Designing a minibinder against a Streptomyces sigma-70 factor

This site on a Streptomyces RNA polymerase sigma-70 factor poses a problem of mixed chemistry. Its helices present leucine, valine and tryptophan among many arginines and glutamates, so a binder must cover nonpolar surface without stranding charges away from water. Every structure and binding outcome described here is computed rather than measured.

Target sequence: MARQQSDWFEDAYQQTRHHVWRYLLRRLPRAEVEDALADVYVRAWNSRRSLRGEPLPWLYGIARHVVAATLAEAGKPQDPPWIRADASSAEEEATVRSEALRALRRLNPKEREAVLLIAWEGLTPRQAARAAGCTTAAITLRLHRARRRLEREDEHEHS

Starting binder, a three-helix design of 64 residues: MTEEELEEEFRKFLEKLKKLRKEGKISKSDMRFLIIAYLGYLLAKEELDEEEEEKSLERFRKAR

A model of the two together, with the target as the first chain:
């Protein structure tokens, strides 16, 4: 019923808030996460009539836009939390984290997000397509290409 | 979990994957995908705390 739309949204918030929180923690500097969480749900509220199907993949789609906007903020772009060794990556400690960073850097942005939606958010390809704003066929192709990139041998720029 | 404990846990996991890779039991892409997945688990261990949630809710309520 129309008068219960806000009750629906409150239930959706309660059921999804921790998932959206973790999505943001993995993709934004910690200092940005709380404002981004609020922004996701403000945008979700304003677009709530557009919701079709499952709330969580739809919310991840909104969160993706919030992350992109936050990281591209004018004046000084910020790095996601999984990026640590930028300009001096060759001298970075041989930490166990450096293996993950190298793997992530092998992927272009669309391939990377497809992989992360599966690996971090646990989505099916269909749900990931909804979150990424593309077809399931496009997600499947991105995942295929990502796997090929993850199979290639490492190359050192300064070797 | 502290940053040091997180690094150690990740190191142990990575050593297990490298062993499986050397034994031919997983591909290089499998190993790299699993390393990415594990990093995501470690990055998101922080729980949404009540104080921070309340700040987010207040901001949301103002925007409604």
């Amino acid at each position: 019923m129309a008068r219960q739309q806000s009750d629906w949204f409150e239930d959706a918030y309660q059921q999804t808030r921790h998932h959206v929180w973790r999505y943001l923690l993995r993709r934004l500097p910690r200092a940005e996460v709380e404002d981004a969480l609020a922004d996701v749900y403000v945008r979700a509220w304003n677009s709530r009539r557009s919701l079709r199907g499952e709330p969580l993949p739809w919310l991840y789609g909104i969160a993706r836009h919030v992350v992109a906007a936050t990281l591209a903020e004018a004046g000084k772009p910020q790095d996601p939390p999984w990026i640590r060794a930028d300009a001096s990556s060759a001298e970075e400690e041989a930490t166990v984290r450096s293996e993950a960073l190298r793997a992530l850097r092998r992927l272009n942005p669309k391939e990377r997000e497809a992989v992360l939606l599966i690996a971090w958010e646990g989505l099916t390809p269909r749900q990931a397509a909804r979150a990424a704003g593309c077809t399931t066929a496009a997600i499947t192709l991105r995942l295929h290409r990502a796997r090929r990139r993850l199979e290639r041998e490492d190359e050192h720029e300064h070797s | 979990m502290t940053e040091e404990e997180l690094e150690e846990e990740f190191r142990k996991f990575l050593e297990k994957l490298k062993k499986l890779r050397k034994e031919g039991k997983i591909s290089k892409s499998d190993m790299r995908f699993l390393i990415i997945a594990y990093l995501g688990y470690l990055l998101a261990k922080e729980e949404l705390d009540e104080e921070e949630e309340e700040k987010s809710l207040e901001r949301f309520r103002k925007a409604r």

Substitutions always refer to the binder. Each mutant is made from, and compared with, the baseline, the best design up to that point.

The first mutant combines R32→V, E46→V, E53→Y and F60→Y. The three charged residues form salt bridges with target D154, R30 and R17, respectively, while the phenylalanine lies against target F9, Y41, V42 and W45. The mutant is predicted to bind worse, and its position on the target is uncertain. Lost charge pairing may contribute, but no single substitution can be blamed.

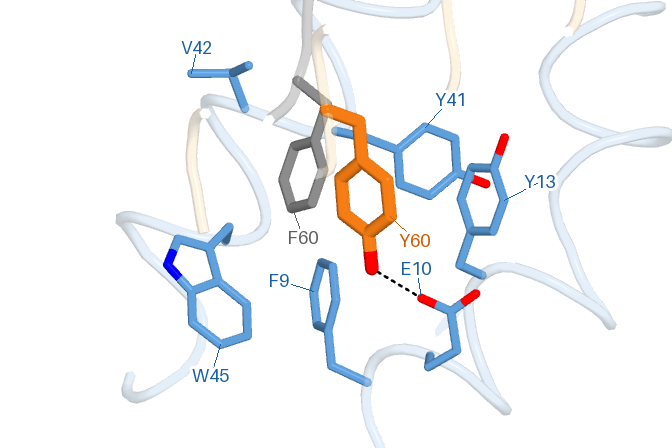
F60→Y near target F9, Y41, V42 and W45, with the old side chain gray, the new one orange and target residues blue. Throughout, dashed lines are the polar contacts of just the one model drawn; only those that persist from model to model count as bonds in the text.

E46→A changes only the loop glutamate that pairs with target R30 and contacts target W21. The calculation disfavors it and yields no reliable complex. Alanine cannot supply the salt bridge, which probably helps anchor this arrangement.

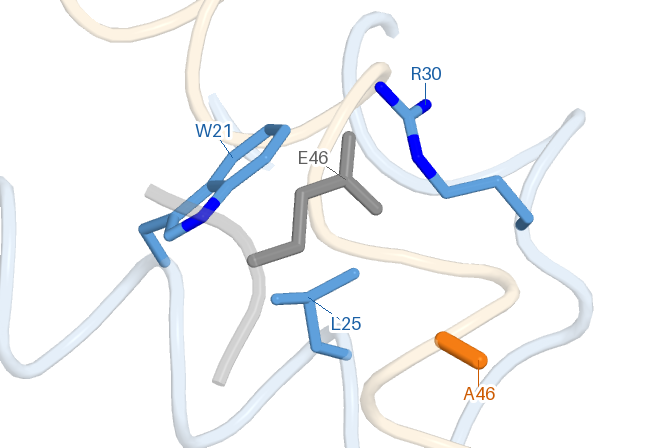
E46→A beside target W21, L25 and R30.

G40→V adds a side chain in helix 2, where the glycine backbone hydrogen-bonds to target R26. Binding is predicted to weaken greatly, with no dependable placement. The helix probably approaches the target too closely here to admit a branched group.

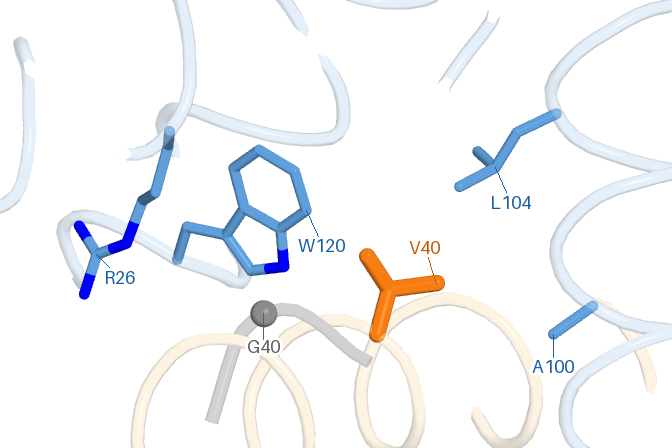
G40→V among target R26, A100, L104 and W120.

S29→A removes a hydroxyl from a residue that touches target L150 and hydrogen-bonds to target E151. This mutant is superior by the score and becomes the baseline. Alanine keeps the backbone hydrogen bond and adds contact with target R147, to which binder S27 now also bonds. The hydroxyl appears dispensable in this setting.

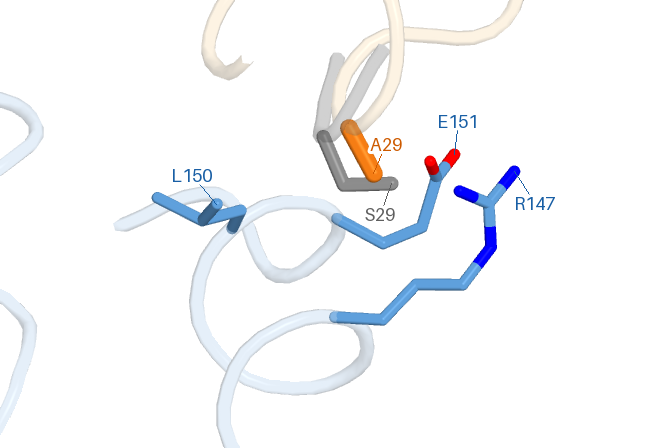
S29→A beside target R147, L150 and E151.

D30→Q and L43→Q replace an aspartate paired with target R147 and a leucine resting on target R26, W82 and W120. The pair is predicted to be severely damaging, leaving no trustworthy pose. A polar amide should suit the tryptophans poorly, although the missing charge could also matter.

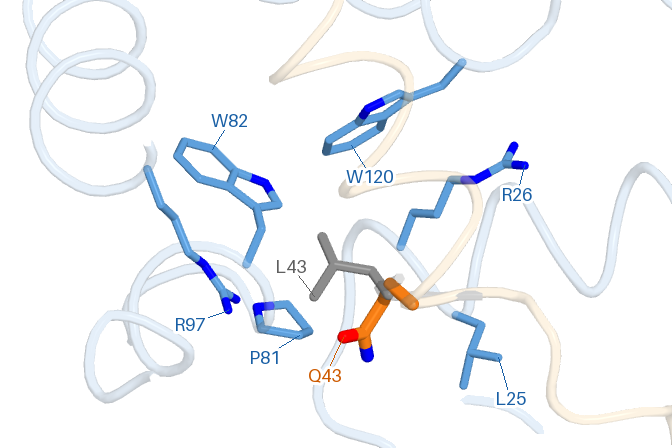
L43→Q near target R26, W82 and W120.

F10→N and G40→S alter a ring lying on target V96 and the glycine next to target R26. The calculation strongly disfavors them and cannot place the binder with confidence. As with valine, crowding at position 40 is plausible, but here the loss of the ring is another possible cause.

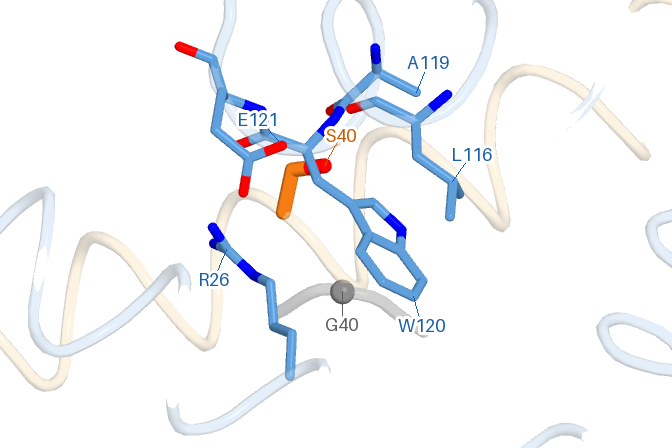
G40→S near target R26, A119 and W120.

L43→I and A44→V change neighbors that both touch target R26, the first also meeting target W82 and W120 and the second target R22. This mutant is predicted to bind better and is carried forward. Both new side chains reach target L25 while keeping the old partners, suggesting a fuller nonpolar fit. The binder also shifts, and its E46 leaves target W21 and R30.

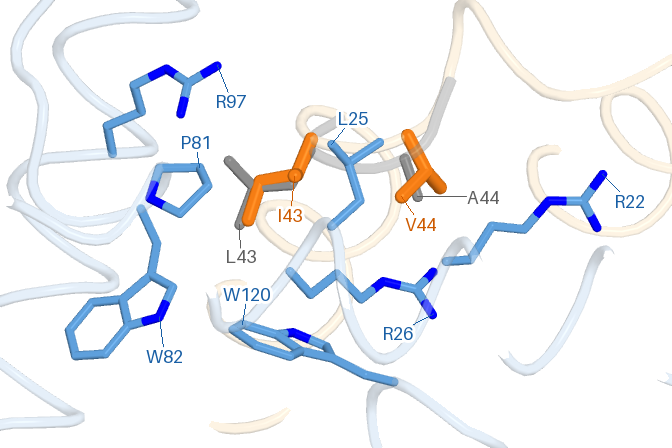
L43→I and A44→V against target R22, L25, R26, W82 and W120.

A29→S restores the serine beside target R147, L150 and E151, and S56→A changes a residue that now has no consistent partner. The result is inferior by the score. Serine regains its hydrogen bond to target E151, but the binder moves, losing the contact of position 29 with target R147 and the salt bridge from binder K28 to target E153. These losses may outweigh the added bond.

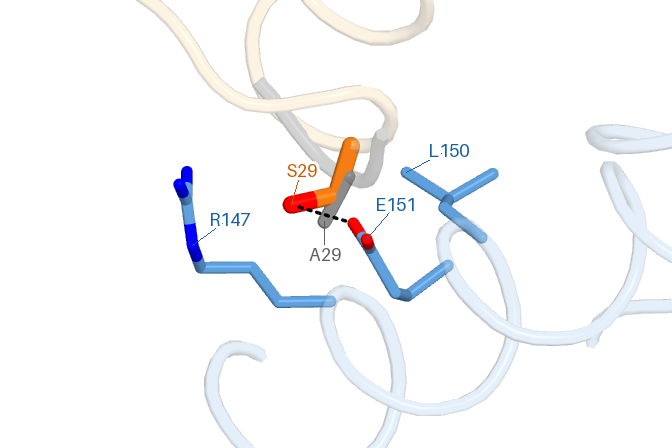
A29→S with target R147, L150 and E151.

K18→R, A29→S and E47→P come next. The lysine grazes target E99, the alanine sits against target R147, L150 and E151, and the glutamate hydrogen-bonds to target W21. The combination is predicted to strengthen binding greatly and becomes the baseline. Serine now bonds to target E151 while retaining target R147, and binder E46 engages target H18 and R22. Neither the arginine nor the proline makes steady contact, though proline may organize the loop. Given its mixed history, serine cannot take the credit alone.

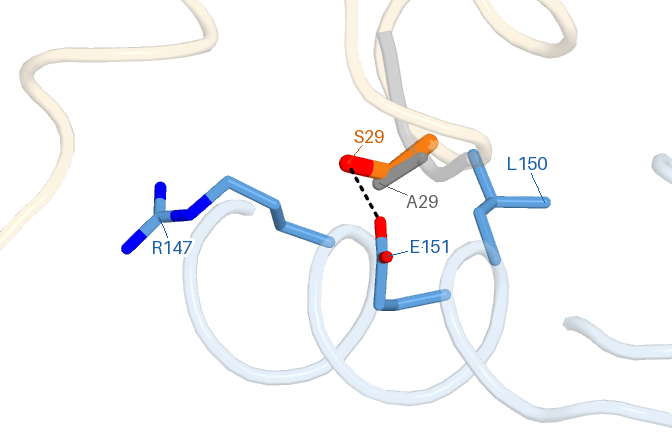
A29→S among target R147, L150 and E151.

S27→T adds a methyl group to a loop residue that only brushes target E151. It is predicted to be tolerated without benefit, so the baseline stands. Threonine remains just as peripheral, which probably explains the indifference.

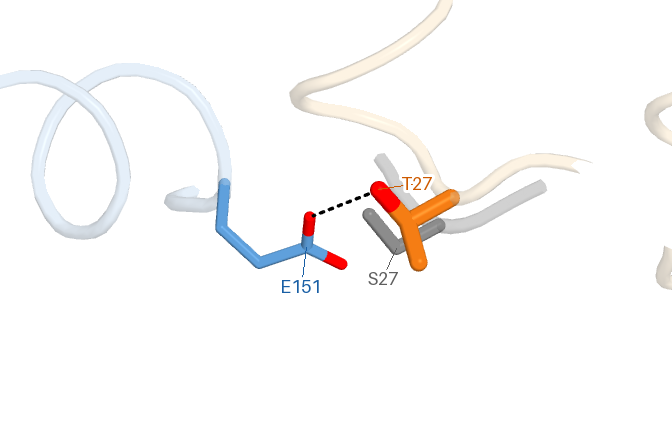
S27→T near target E151.

E7→R, L39→V and R64→D replace a glutamate close to the like-charged target E93, a leucine loosely touching target W82, A100, L104 and W120, and a terminal arginine skimming target T140 and L141. The score is essentially unchanged, and the substitutions are not kept. Valine meets target W82, R97 and L101, and aspartate pairs with target R147, while the new arginine finds no lasting partner. Binder E46 loses its bond to target H18, so gains and losses may cancel.

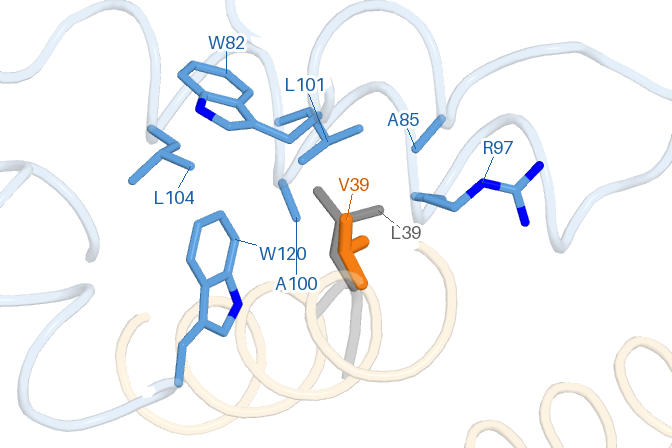
L39→V near target W82, R97 and L101.

M31→F, L42→M and E53→V change residues without steady target contacts, and accompany S56→A, whose serine now touches target I118 and bonds to its backbone. The calculation favors this mutant, which becomes the baseline. Phenylalanine reaches target V96, methionine lies along target R97, and binder E7 pairs with that same arginine. Alanine still touches target I118, while valine makes no regular contact. Broader nonpolar coverage is a reasonable explanation for the joint gain.

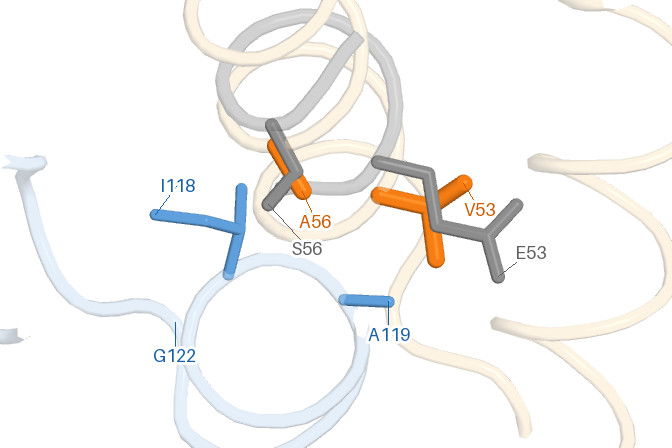
S56→A and E53→V near target I118, A119 and G122.

E7→P, F10→L, I36→E and R59→I affect several patches. The glutamate and phenylalanine both meet target R97, the isoleucine rests on target L104 and L150, and the arginine runs along target G122 to P125. Predicted binding is far worse, and no reliable pose emerges. Burying a carboxylate between leucines is a likely cost, as is placing proline in a helix, but neither is tested alone.

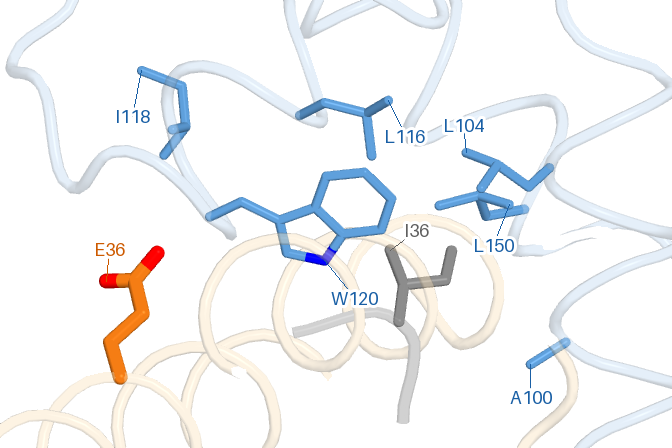
I36→E among target L104, W120 and L150.

F33→R and L39→Y replace a ring on target V115, I118 and A119 and a leucine on target R97 and L101. The mutant is inferior by the score. Arginine turns toward target R147 and L150, tyrosine contacts target W82, R97 and A100, and binder E7 and F10 lose target R97. Both the departure from a nonpolar patch and the added bulk at position 39 could be responsible.

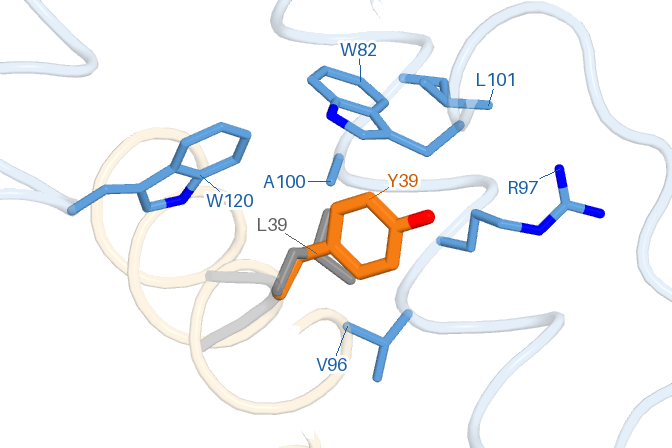
L39→Y near target W82, R97, A100 and L101.

E7→R, L14→I and R32→Y alter the salt bridge to target R97, a contact with target V96, and an arginine that pairs with target D154 and bonds to the backbone of target L150 and R152. The calculation shows no clear preference, and the baseline remains. The new arginine pairs with target E93, isoleucine keeps target V96, and tyrosine covers target A103 and L150. These contacts may compensate for the lost polar bonds.

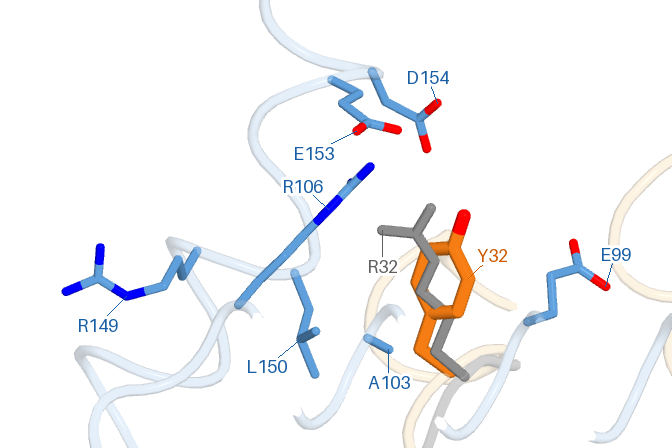
R32→Y near target A103, L150 and D154.

Y38→A trims a ring with no regular partner, while R59→E reverses the charge that lies along target G122 to P125. Together they are predicted to be tolerated, with no gain, and are left behind. Alanine just reaches target V96 and glutamate retains only target T124. New contacts elsewhere, including a salt bridge from binder R18 to target E99, may offset the losses.

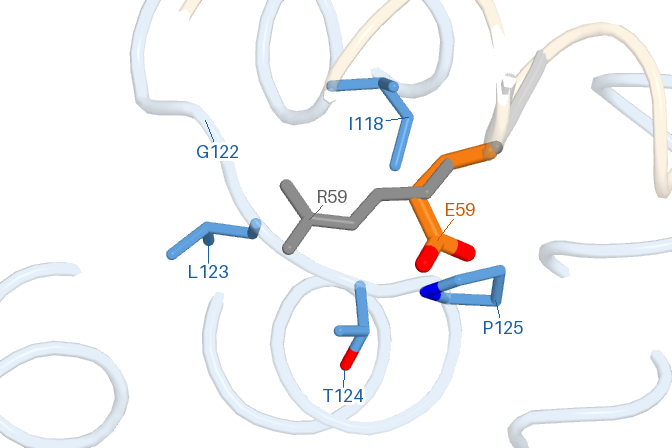
R59→E beside target G122, L123, T124 and P125.

E7→I, R32→K and V44→E change the partners of target R97 and D154, along with the valine on target R22, L25 and R26. This set is predicted to weaken binding. Isoleucine touches target E93, and glutamate pairs with target R22 and R26 but gives up target L25. Lysine loses the arginine's polar bonds and sits near the positive target R106. The new salt bridges apparently do not repay the combined losses.

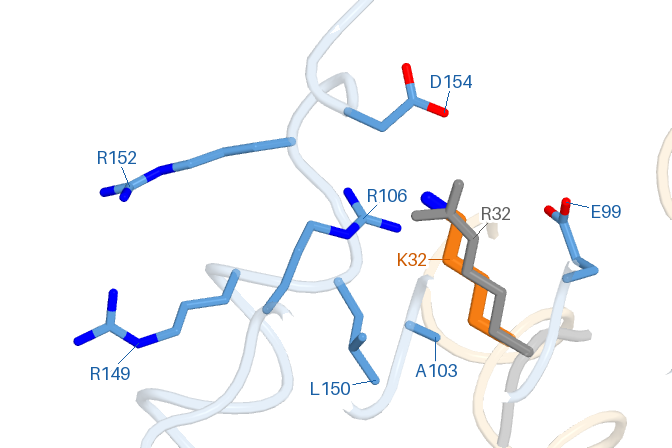
R32→K near target A103, R106, L150 and D154.

The best design overall carries K18→R, M31→F, L42→M, L43→I, A44→V, E47→P, E53→V and S56→A, with serine restored at position 29. It is far superior to the start by the score, and its interface is modelled with confidence.

Final binder: MTEEELEEEFRKFLEKLRKLRKEGKISKSDFRFLIIAYLGYMIVKEPLDEEEVEKALERFRKAR

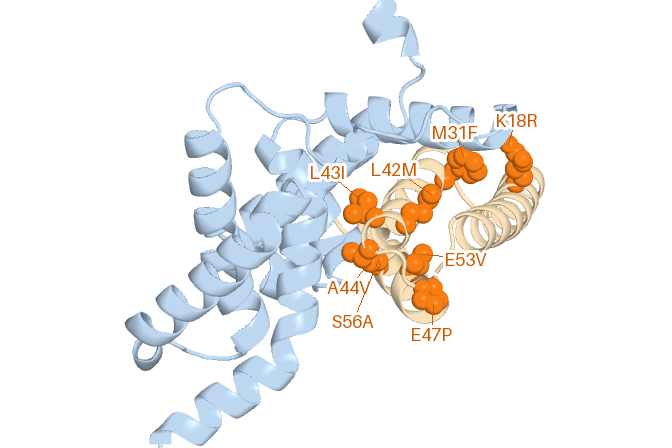
The final complex, with the target pale blue, the binder pale orange and side chains that differ from the start as orange spheres.

The predictions favor an interface carried by a largely nonpolar face of binder helix 2. Binder F33 covers target V115, I118 and A119, binder I36 meets target L104 and L150, and binder I43 and V44 fit against target L25 and R26, the isoleucine also reaching target W82 and W120. Glycine is preferred at binder position 40, a small residue at 29 and a moderate aliphatic one at 39. Binder F31 and M42 extend coverage over target V96 and R97.

Around this core, the favored design pairs binder E46 with target R22, binder K28 with target E153, and binder R32 with target D154. Binder positions 7, 27, 32 and 59 accept some variation, depending on accompanying substitutions. The calculations argue against adding a side chain at binder position 40 and, less directly because those substitutions came in groups, against polar or charged residues at 33, 36, 43 and 44.